# Antibody Fv against the ribosomal silencing factor RsfS from a Chloroflexota bacterium

Target sequence (RsfS): MDSIEMAREIAEIISDKKGADIVILDTGKVSTITDYFVIATVESERQSKAVIEEIEKKLKTHRKLPMSVDGEANSGWVLLDYGDVIVHIFDPGTRDFYDLEDLWSNAPVVVRMQ

Starting Fv, heavy chain (HC) and light chain (LC), each numbered sequentially from its first residue: VH: QVQLQESGAEVMKPGASVKISCKATGYTITDYSMEWVKQRPGHGLEWIGEIHPDVDVTYYNEKFKGKATFTADTSSNTAYMQLSSLTSEDSAVYYCARAFVAADYWGQGTTLTVSS VL: DIELTQSPATLSVTPGDSVSLSCRASQSYGQQLHWYQQKSHESPRLLIKYVSKLESGIPSRFSGSGSGTDFTLSINSVETEDFGMYFCQQKSYDGDTFGGGTKLEIK

Computed backbone of the complex, before any changes:
């Protein structure tokens, strides 16, 4: 599983768990820290936990394990670091406040899902 | 409440095969991976491998390839591990454990004794 | 491949003491380091995942720290129910490894 395949699968998982405003940024075009960001919005702690757990489960079937998981489901921002792909799961207010899409506006948008 | 119930203790002869069951209640086995772990006195815990019942994918520790075989029956919500060509080194307690990444619920353990 | 060395092998303490248990990996796989407790005649119980994330239902006197190849499980003010074995686990692409364990026993 290469990094774009991983990013697309993560986006699909989030969509299946009813996450919203899902974006994949090609951060590798503008930085050496990672290849892709996956950014999405969840509405509750329960949804955040469900999304995180499903990502971990599905990627483990390919022996893909996160290097780290930062933040908690109740904190409004959880970061899953898969090395080549970094996943950002936000509540709506925290997403608007940090506005990672603006900070990374030079990175091409590969996928956008509502 | 999640529970993993393993089959009872086994006494086997060398060269035989045994099949250990791990019945899950309180959740559906396709929602998690199932891991298998061996414990011998003085040898700690050894990861045997894992099965992903939703996609029927298995991974084995190289040490246990050819020794262990994992299956799952989703209709009975039960995972299985078969151990073949038993030797005295296979005498141990065997655990099943469910996981997303780390194993959060464990079976009670199945004691296997291989003796002549 | 990955080897986990836990030290000390045995740690004898009085209830109320604070202790630290060490786990050292032969190579790093990020924060894929998890801690389990096993009491006598029981199955392992997950305490901490991802180095420092306390599992639900585990008392706050347990904490984890570390990075790279050096990891620590700390117990602040040991209680009588804490005695038993403690194992670290590292997960990697090639499989999983458990440490040899540290026995926490009453002095």
């Amino acid at each position: 599983m290469d990094s774009i395949e991983m990013a697309r699968e993560i986006a699909e998982i989030i969509s299946d768990k009813k996450g919203a405003d899902i974006v994949i940024l090609d951060t590798g075009k503008v930085s050496t820290i990672t290849d892709y960001f996956v950014i999405a919005t969840v509405e509750s702690e329960r949804q955040s936990k469900a999304v995180i757990e499903e990502i971990e489960k599905k990627l483990k079937t390919h022996r893909k394990l996160p290097m780290s998981v930062d933040g908690e489901a109740n904190s409004g921002w959880v970061l899953l670091d898969y090395g080549d792909v970094i996943v950002h799961i936000f509540d709506p207010g925290t997403r608007d406040f940090y506005d990672l899409e603006d900070l990374w506006s030079n990175a091409p948008v590969v996928v956008r899902m509502q | 409440q999640v529970q993993l119930q393993e089959s009872g203790a086994e006494v086997m002869k060398p060269g035989a095969s045994v099949k250990i069951s791990c019945k899950a209640t309180g959740y559906t086995i396709t929602d998690y991976s199932m891991e298998w772990v061996k414990q011998r006195p003085g040898h700690g815990l050894e990861w045997i491998g894992e099965i992903h019942p939703d996609v029927d994918v298995t991974y084995y520790n190289e040490k246990f390839k050819g020794k262990a075989t994992f299956t799952a029956d989703t209709s009975s919500n039960t995972a299985y591990m078969q151990l073949s060509s038993l030797t005295s080194e296979d005498s141990a307690v065997y655990y099943c454990a469910r996981a997303f990444v780390a194993a959060d619920y464990w079976g009670q353990g199945t004691t296997l004794t291989v003796s002549s | 491949d990955i080897e986990l060395t836990q030290s000390p092998a045995t740690l004898s303490v009085t209830p109320g003491d604070s202790v630290s248990l060490s786990c050292r990996a032969s190579q790093s796989y990020g924060q894929q380091l998890h801690w389990y407790q096993q009491k006598s005649h029981e199955s392992p119980r997950l305490l901490i995942k991802y180095v420092s994330k306390l599992e639900s239902g585990i008392p706050s006197r347990f904490s984890g720290s570390g990075s790279g190849t050096d990891f620590t499980l700390s117990i602040n003010s040991v209680e009588t129910e804490d005695f038993g074995m403690y194992f670290c686990q590292q997960k990697s692409y090639d499989g999983d490894t458990f440490g040899g364990g540290t026995k926490l026993e009453i002095k």

The structures here are computed models, and each change in binding is a structure prediction model's judgment of the interface, not a laboratory measurement.

## LC Gln31→Lys

LC Gln31, in CDR-L1, paired backbone to backbone with target Met67 and rested against target Ser68. The replacement swapped a neutral polar side chain for a longer, positively charged one.

It was predicted to be harmless, with no real gain, so the starting design stayed the running best. Lys31 kept both of the old contacts and added a salt bridge to target Asp70. That extra charge pair apparently counted for little in the prediction.

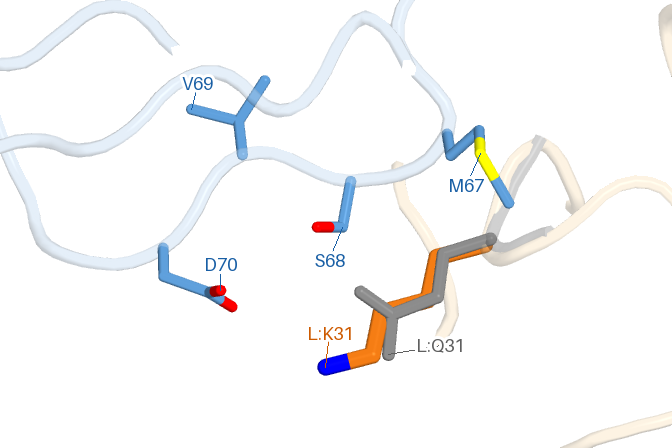
Close-up of LC Gln31→Lys, with the old side chain in gray, the new one in orange and target Met67, Ser68, Val69 and Asp70 in blue. Dashes in these pictures mark polar contacts in a single prediction; a bond that most other predictions lack is treated as absent in the text.

## HC Phe100→Gly

HC Phe100 sat in CDR-H3, its ring against target Glu53 and Lys57, while its backbone hydrogen-bonded to target Lys60. Glycine removed the whole side chain.

The mutant was predicted to improve binding and became the running best. Gly100 made only faint contact with Lys57 and Lys60. The backbone bond to Lys60 now came from neighboring HC Val101, and HC Thr30 lost its backbone bond to Lys57. A net loss of contacts does not explain a gain; perhaps the bulky aromatic ring had suited this spot poorly.

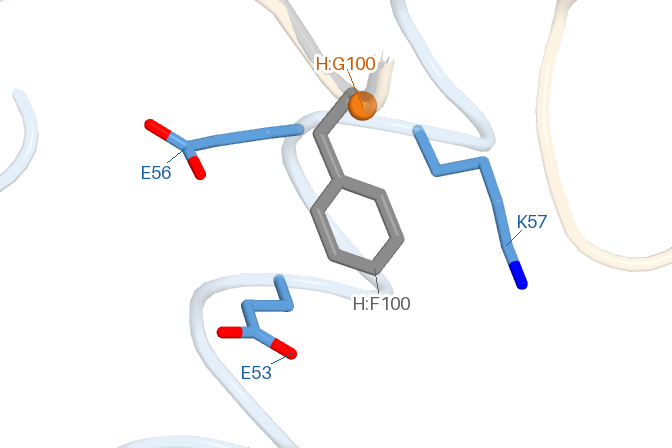
Close-up of HC Phe100→Gly beside target Glu53, Glu56 and Lys57.

## HC Val101→Ile

Next door in CDR-H3, HC Val101 packed against target Glu56 and held the backbone hydrogen bond to target Lys60. Isoleucine is also greasy and branched, but one carbon larger.

This replacement, too, was expected to help, and the mutant became the running best. The listed contacts were the same as before: packing on Glu56 and the backbone bond to Lys60. The likely benefit is a little more nonpolar surface, though the contacts alone do not show it.

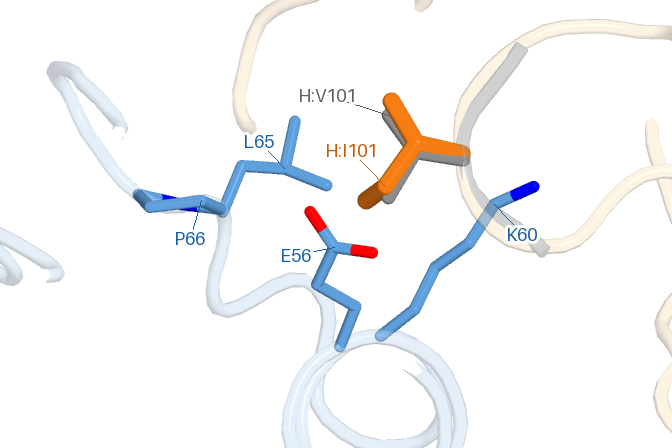
Close-up of HC Val101→Ile, with target Glu56, Lys60, Leu65 and Pro66.

## HC Gly100→Asp

Position HC 100 came up again, now starting from glycine, whose backbone was hydrogen-bonded to target Lys60. Aspartate put a negative charge there.

Binding was predicted to be impaired, and the running best stood. Asp100 kept the backbone bond, but its charge lay close to target Glu56, also negative. Elsewhere, HC Thr30 and HC Asp54 gained contacts with Lys57, while LC Lys53 lost its packing on Val69. Repulsion between the two acids is the likeliest reason for the decline.

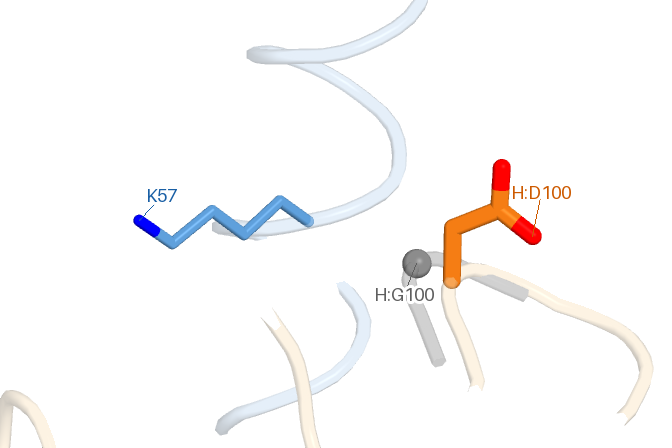
Close-up of HC Gly100→Asp near target Lys57.

## LC Tyr50→Thr

LC Tyr50, in CDR-L2, hydrogen-bonded to target Glu56 and packed on Glu56, Pro66 and Val69. Threonine keeps a hydroxyl but is much smaller and has no ring.

The mutant was predicted to be severely harmful, and the running best was kept. Thr50 made no lasting contact with the target. The disturbance spread: HC Asp31 lost its backbone bond to Lys57, HC Glu50 its salt bridge to Lys60, and LC Lys53 its bond to the backbone of Val69. New contacts from HC Thr30 and HC Asp54 to Lys57 did not make up for this. Threonine was probably too small to replace the tyrosine's contacts.

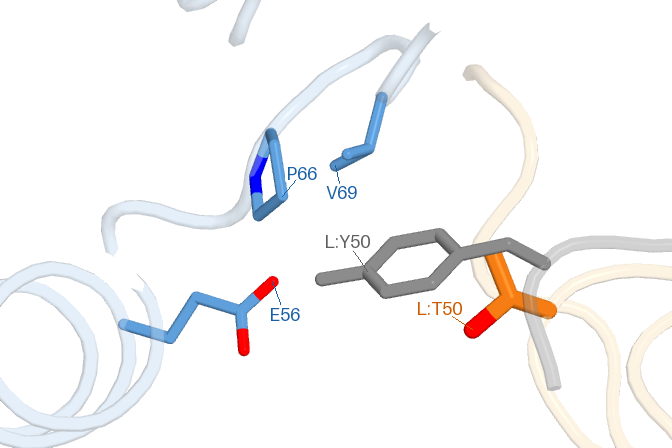
Close-up of LC Tyr50→Thr, with target Glu56, Pro66 and Val69.

## LC Lys91→Leu

LC Lys91, in CDR-L3, placed its positive charge close to target Lys60, which carries the same charge. Leucine is uncharged and nonpolar.

Prediction favored the replacement, and the leucine mutant became the running best. Leu91 packed on target Leu65, although HC Gly100 lost its backbone bond to Lys60. Removing a like-charge clash and gaining a greasy contact plausibly outweighed that loss.

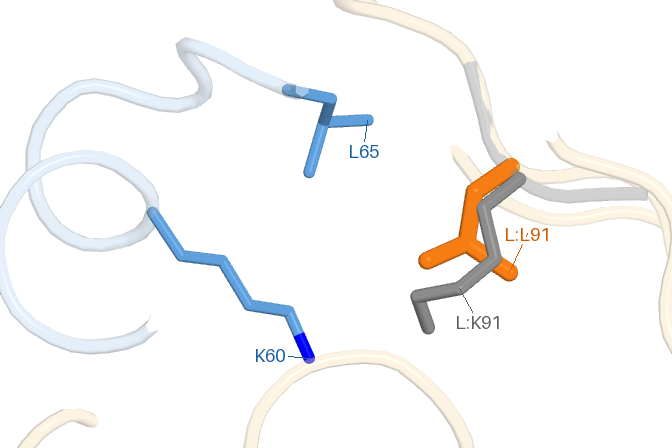
Close-up of LC Lys91→Leu, with target Lys60 and Leu65.

## HC Tyr59→Trp

HC Tyr59, in CDR-H2, used its side chain to hydrogen-bond to the backbone of target Thr61, and it packed on Thr61 and Arg63. Tryptophan offered a larger aromatic ring system that can still hydrogen-bond.

No meaningful change in binding was predicted, so the running best remained. Trp59 kept the bond to the Thr61 backbone and the packing on Arg63, but exchanged packing on Thr61 for packing on His62. The similar contacts fit the neutral result.

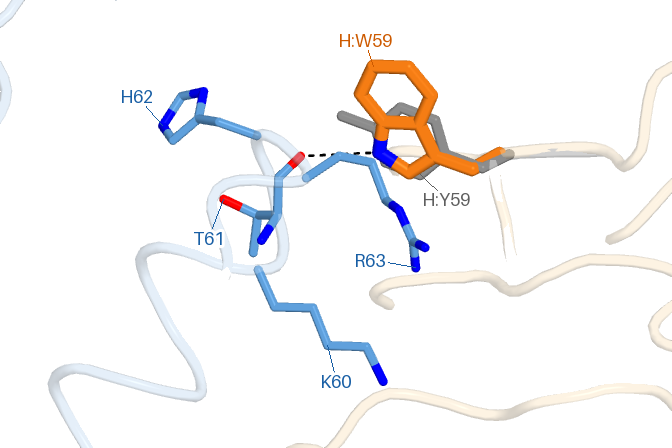
Close-up of HC Tyr59→Trp, with target Lys60, Thr61, His62 and Arg63.

## HC Tyr59→Phe

The same tyrosine was then replaced by phenylalanine, which keeps the ring but lacks the hydroxyl.

This mutant was again predicted to be harmless and no better, and the running best was unchanged. Phe59 still packed on target Thr61 and Arg63, but the hydrogen bond to the Thr61 backbone was gone. The aromatic packing seems to matter more here than that one bond.

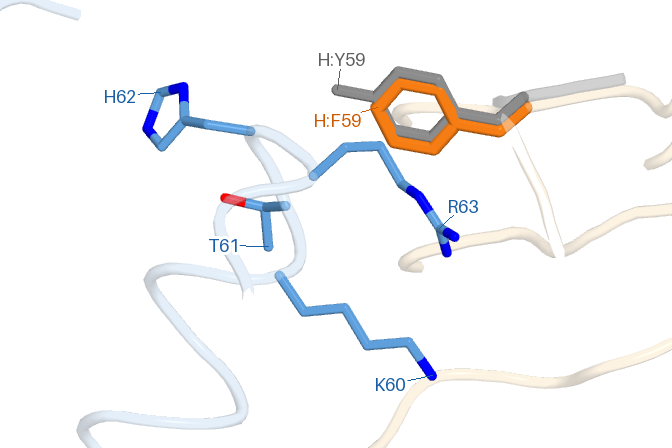
Close-up of HC Tyr59→Phe against target Lys60, Thr61, His62 and Arg63.

## HC Asp54→Ala with HC Gly100→Ile

Two replacements were made together. HC Asp54, in CDR-H2, only grazed target Thr61 in the running best, and HC Gly100 was in slight contact with target Glu56, Lys57 and Lys60. Alanine removed a charge at the first position; isoleucine added a nonpolar side chain at the second.

The pair was predicted to be helpful and became the running best. Ala54 had no steady contact, whereas Ile100 packed on Glu53, Glu56 and Lys57, and its backbone bonded to Lys60. The new contacts point toward Ile100, but neither replacement was tested alone, so the gain cannot be divided between them.

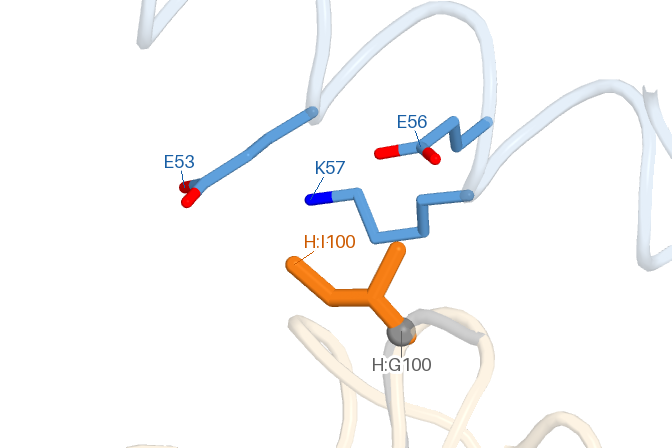
Close-up of HC Gly100→Ile, one of the paired replacements, with target Glu53, Glu56 and Lys57.

## HC Ile101→Trp

HC Ile101 packed on target Glu56 and its backbone bonded to target Lys60. Tryptophan is far bulkier.

The replacement was expected to hurt binding badly, and the running best was retained. Trp101 reached more of the target, packing on Glu56, Lys60, Lys64, Leu65 and Pro66, and HC Tyr32 newly packed on Lys57. The backbone bond to Lys60, however, disappeared. The wider contact evidently did not pay; tryptophan may simply be too large for this position.

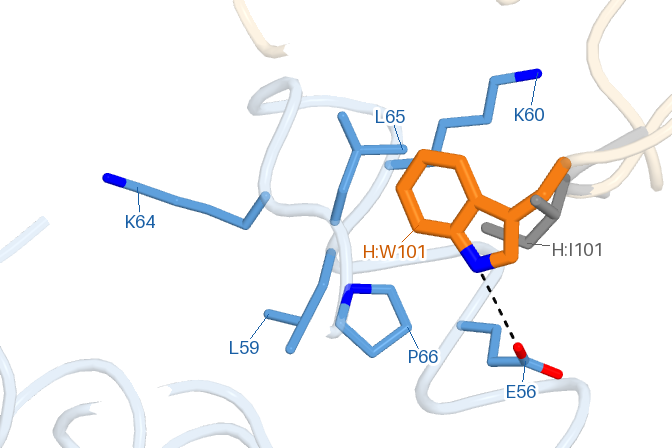
Close-up of HC Ile101→Trp among target Glu56, Leu59, Lys60, Lys64, Leu65 and Pro66.

## LC Tyr93→His

LC Tyr93, in CDR-L3, made only glancing contact with target Arg63 and Leu65. Histidine is a smaller, more polar ring.

The effect was predicted to be negligible, and the running best stayed in place. His93 touched the same two residues just as lightly, which suggests that this side chain contributes little.

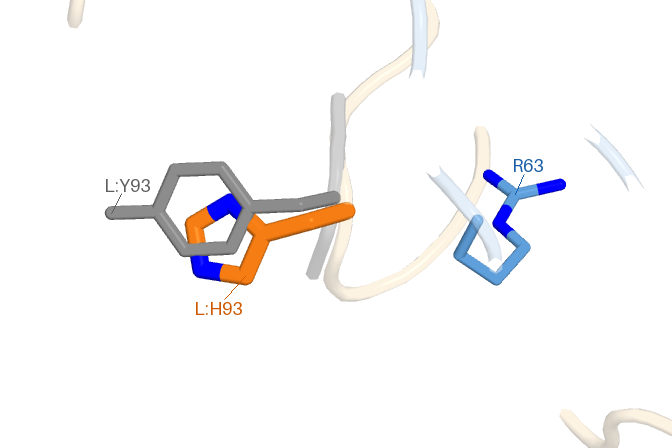
Close-up of LC Tyr93→His near target Arg63.

## LC Leu91→Met

LC Leu91 packed on target Leu65. Methionine is also nonpolar, but longer and more flexible.

It was predicted to be harmless without improving binding, so leucine remained in the running best. Met91 made only light contact with Lys60 and Leu65. Keeping the position nonpolar may explain why the weaker packing cost so little.

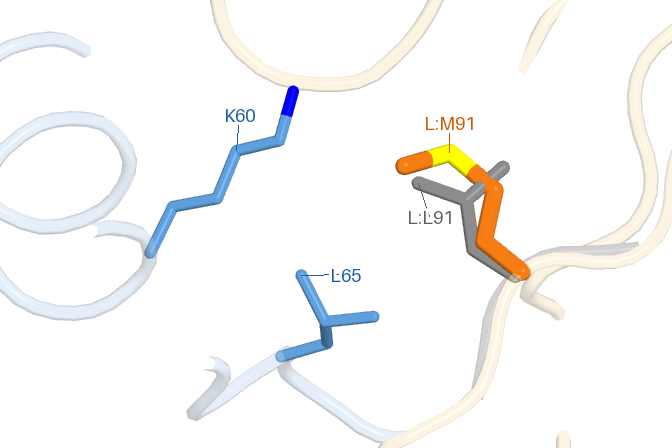
Close-up of LC Leu91→Met, with target Lys60 and Leu65.

## LC Gly95→Asn

LC Gly95, in CDR-L3, brushed against target Arg63. Asparagine added a polar side chain.

Predicted binding was essentially unchanged, and the running best was kept. Asn95 gained a backbone hydrogen bond to Arg63, as did LC Tyr93, and HC Tyr32 packed on Lys57. Why these additions brought no predicted benefit is not clear from the contacts.

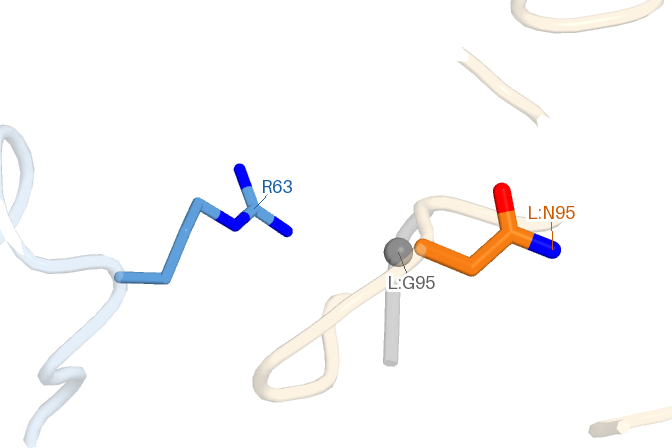
Close-up of LC Gly95→Asn beside target Arg63.

## LC Ser92→Thr

LC Ser92, in CDR-L3, made a backbone hydrogen bond to target Arg63. Threonine keeps the hydroxyl and adds a methyl group.

The mutant was predicted to be neutral, leaving the running best as it was. Thr92 made the same backbone bond, which fits a contact that does not depend on the side chain.

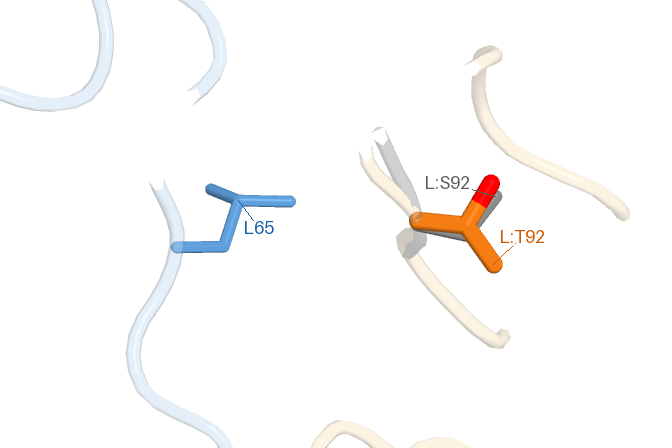
Close-up of LC Ser92→Thr near target Leu65.

## HC Ile100→Phe

HC Ile100 packed on target Glu53, Glu56 and Lys57, with a backbone bond to target Lys60. Phenylalanine returned the starting design's aromatic ring to a CDR-H3 that now had isoleucine at position 101.

This was predicted to be harmful, and the running best held. Phe100 packed on the same three residues but lost the backbone bond to Lys60. That loss is a plausible reason, and the ring may again have been a poor fit.

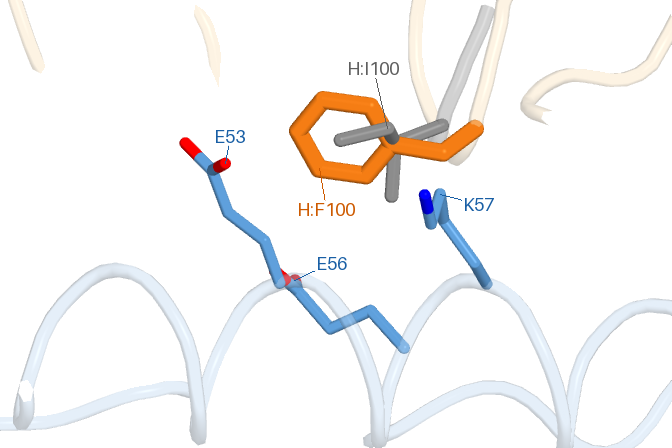
Close-up of HC Ile100→Phe, with target Glu53, Glu56 and Lys57.

## The final design

The overall best carried HC Asp54→Ala, HC Phe100→Ile, HC Val101→Ile and LC Lys91→Leu, and was predicted to bind far better than the starting design.

Final Fv, HC and LC: VH: QVQLQESGAEVMKPGASVKISCKATGYTITDYSMEWVKQRPGHGLEWIGEIHPAVDVTYYNEKFKGKATFTADTSSNTAYMQLSSLTSEDSAVYYCARAIIAADYWGQGTTLTVSS VL: DIELTQSPATLSVTPGDSVSLSCRASQSYGQQLHWYQQKSHESPRLLIKYVSKLESGIPSRFSGSGSGTDFTLSINSVETEDFGMYFCQQLSYDGDTFGGGTKLEIK

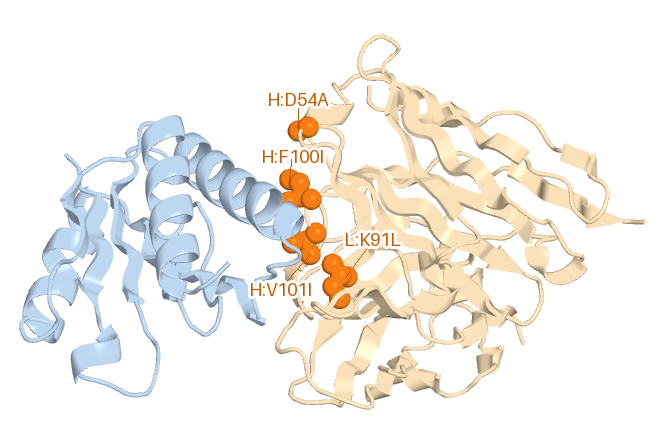
The whole final complex, with the target in pale blue, the binder in pale orange and the side chains that differ from the start as orange spheres.

## What this target wants from a binder

The predictions favor a binder that answers the target's positive charges with acids. In the final model, HC Glu35 and HC Glu50 form salt bridges with Lys60, and HC Glu50 and LC Asp96 with Arg63. LC Lys53 does the reverse, pairing with Glu72. None of these four was varied, so their importance is inferred from contacts.

At HC 100 and 101, the best design has isoleucine at both. Position 100 disfavored phenylalanine in two contexts and aspartate in one; isoleucine's advantage over glycine there was seen only alongside HC Asp54→Ala. At 101, isoleucine was favored over valine, and tryptophan was strongly disfavored.

LC Tyr50 looks like an anchor for Glu56, Pro66 and Val69, and small threonine is a poor substitute. LC 91 favors a nonpolar side chain over lysine, with leucine and methionine about equal. HC 59 accepts any of the three aromatics tried. LC 31, 92, 93 and 95 tolerated their single replacements, so they offer room for change but little sign of gain.

The main things to avoid are a negative charge near Glu56, a positive one near Lys60, and excess bulk in CDR-H3, even when it adds contacts.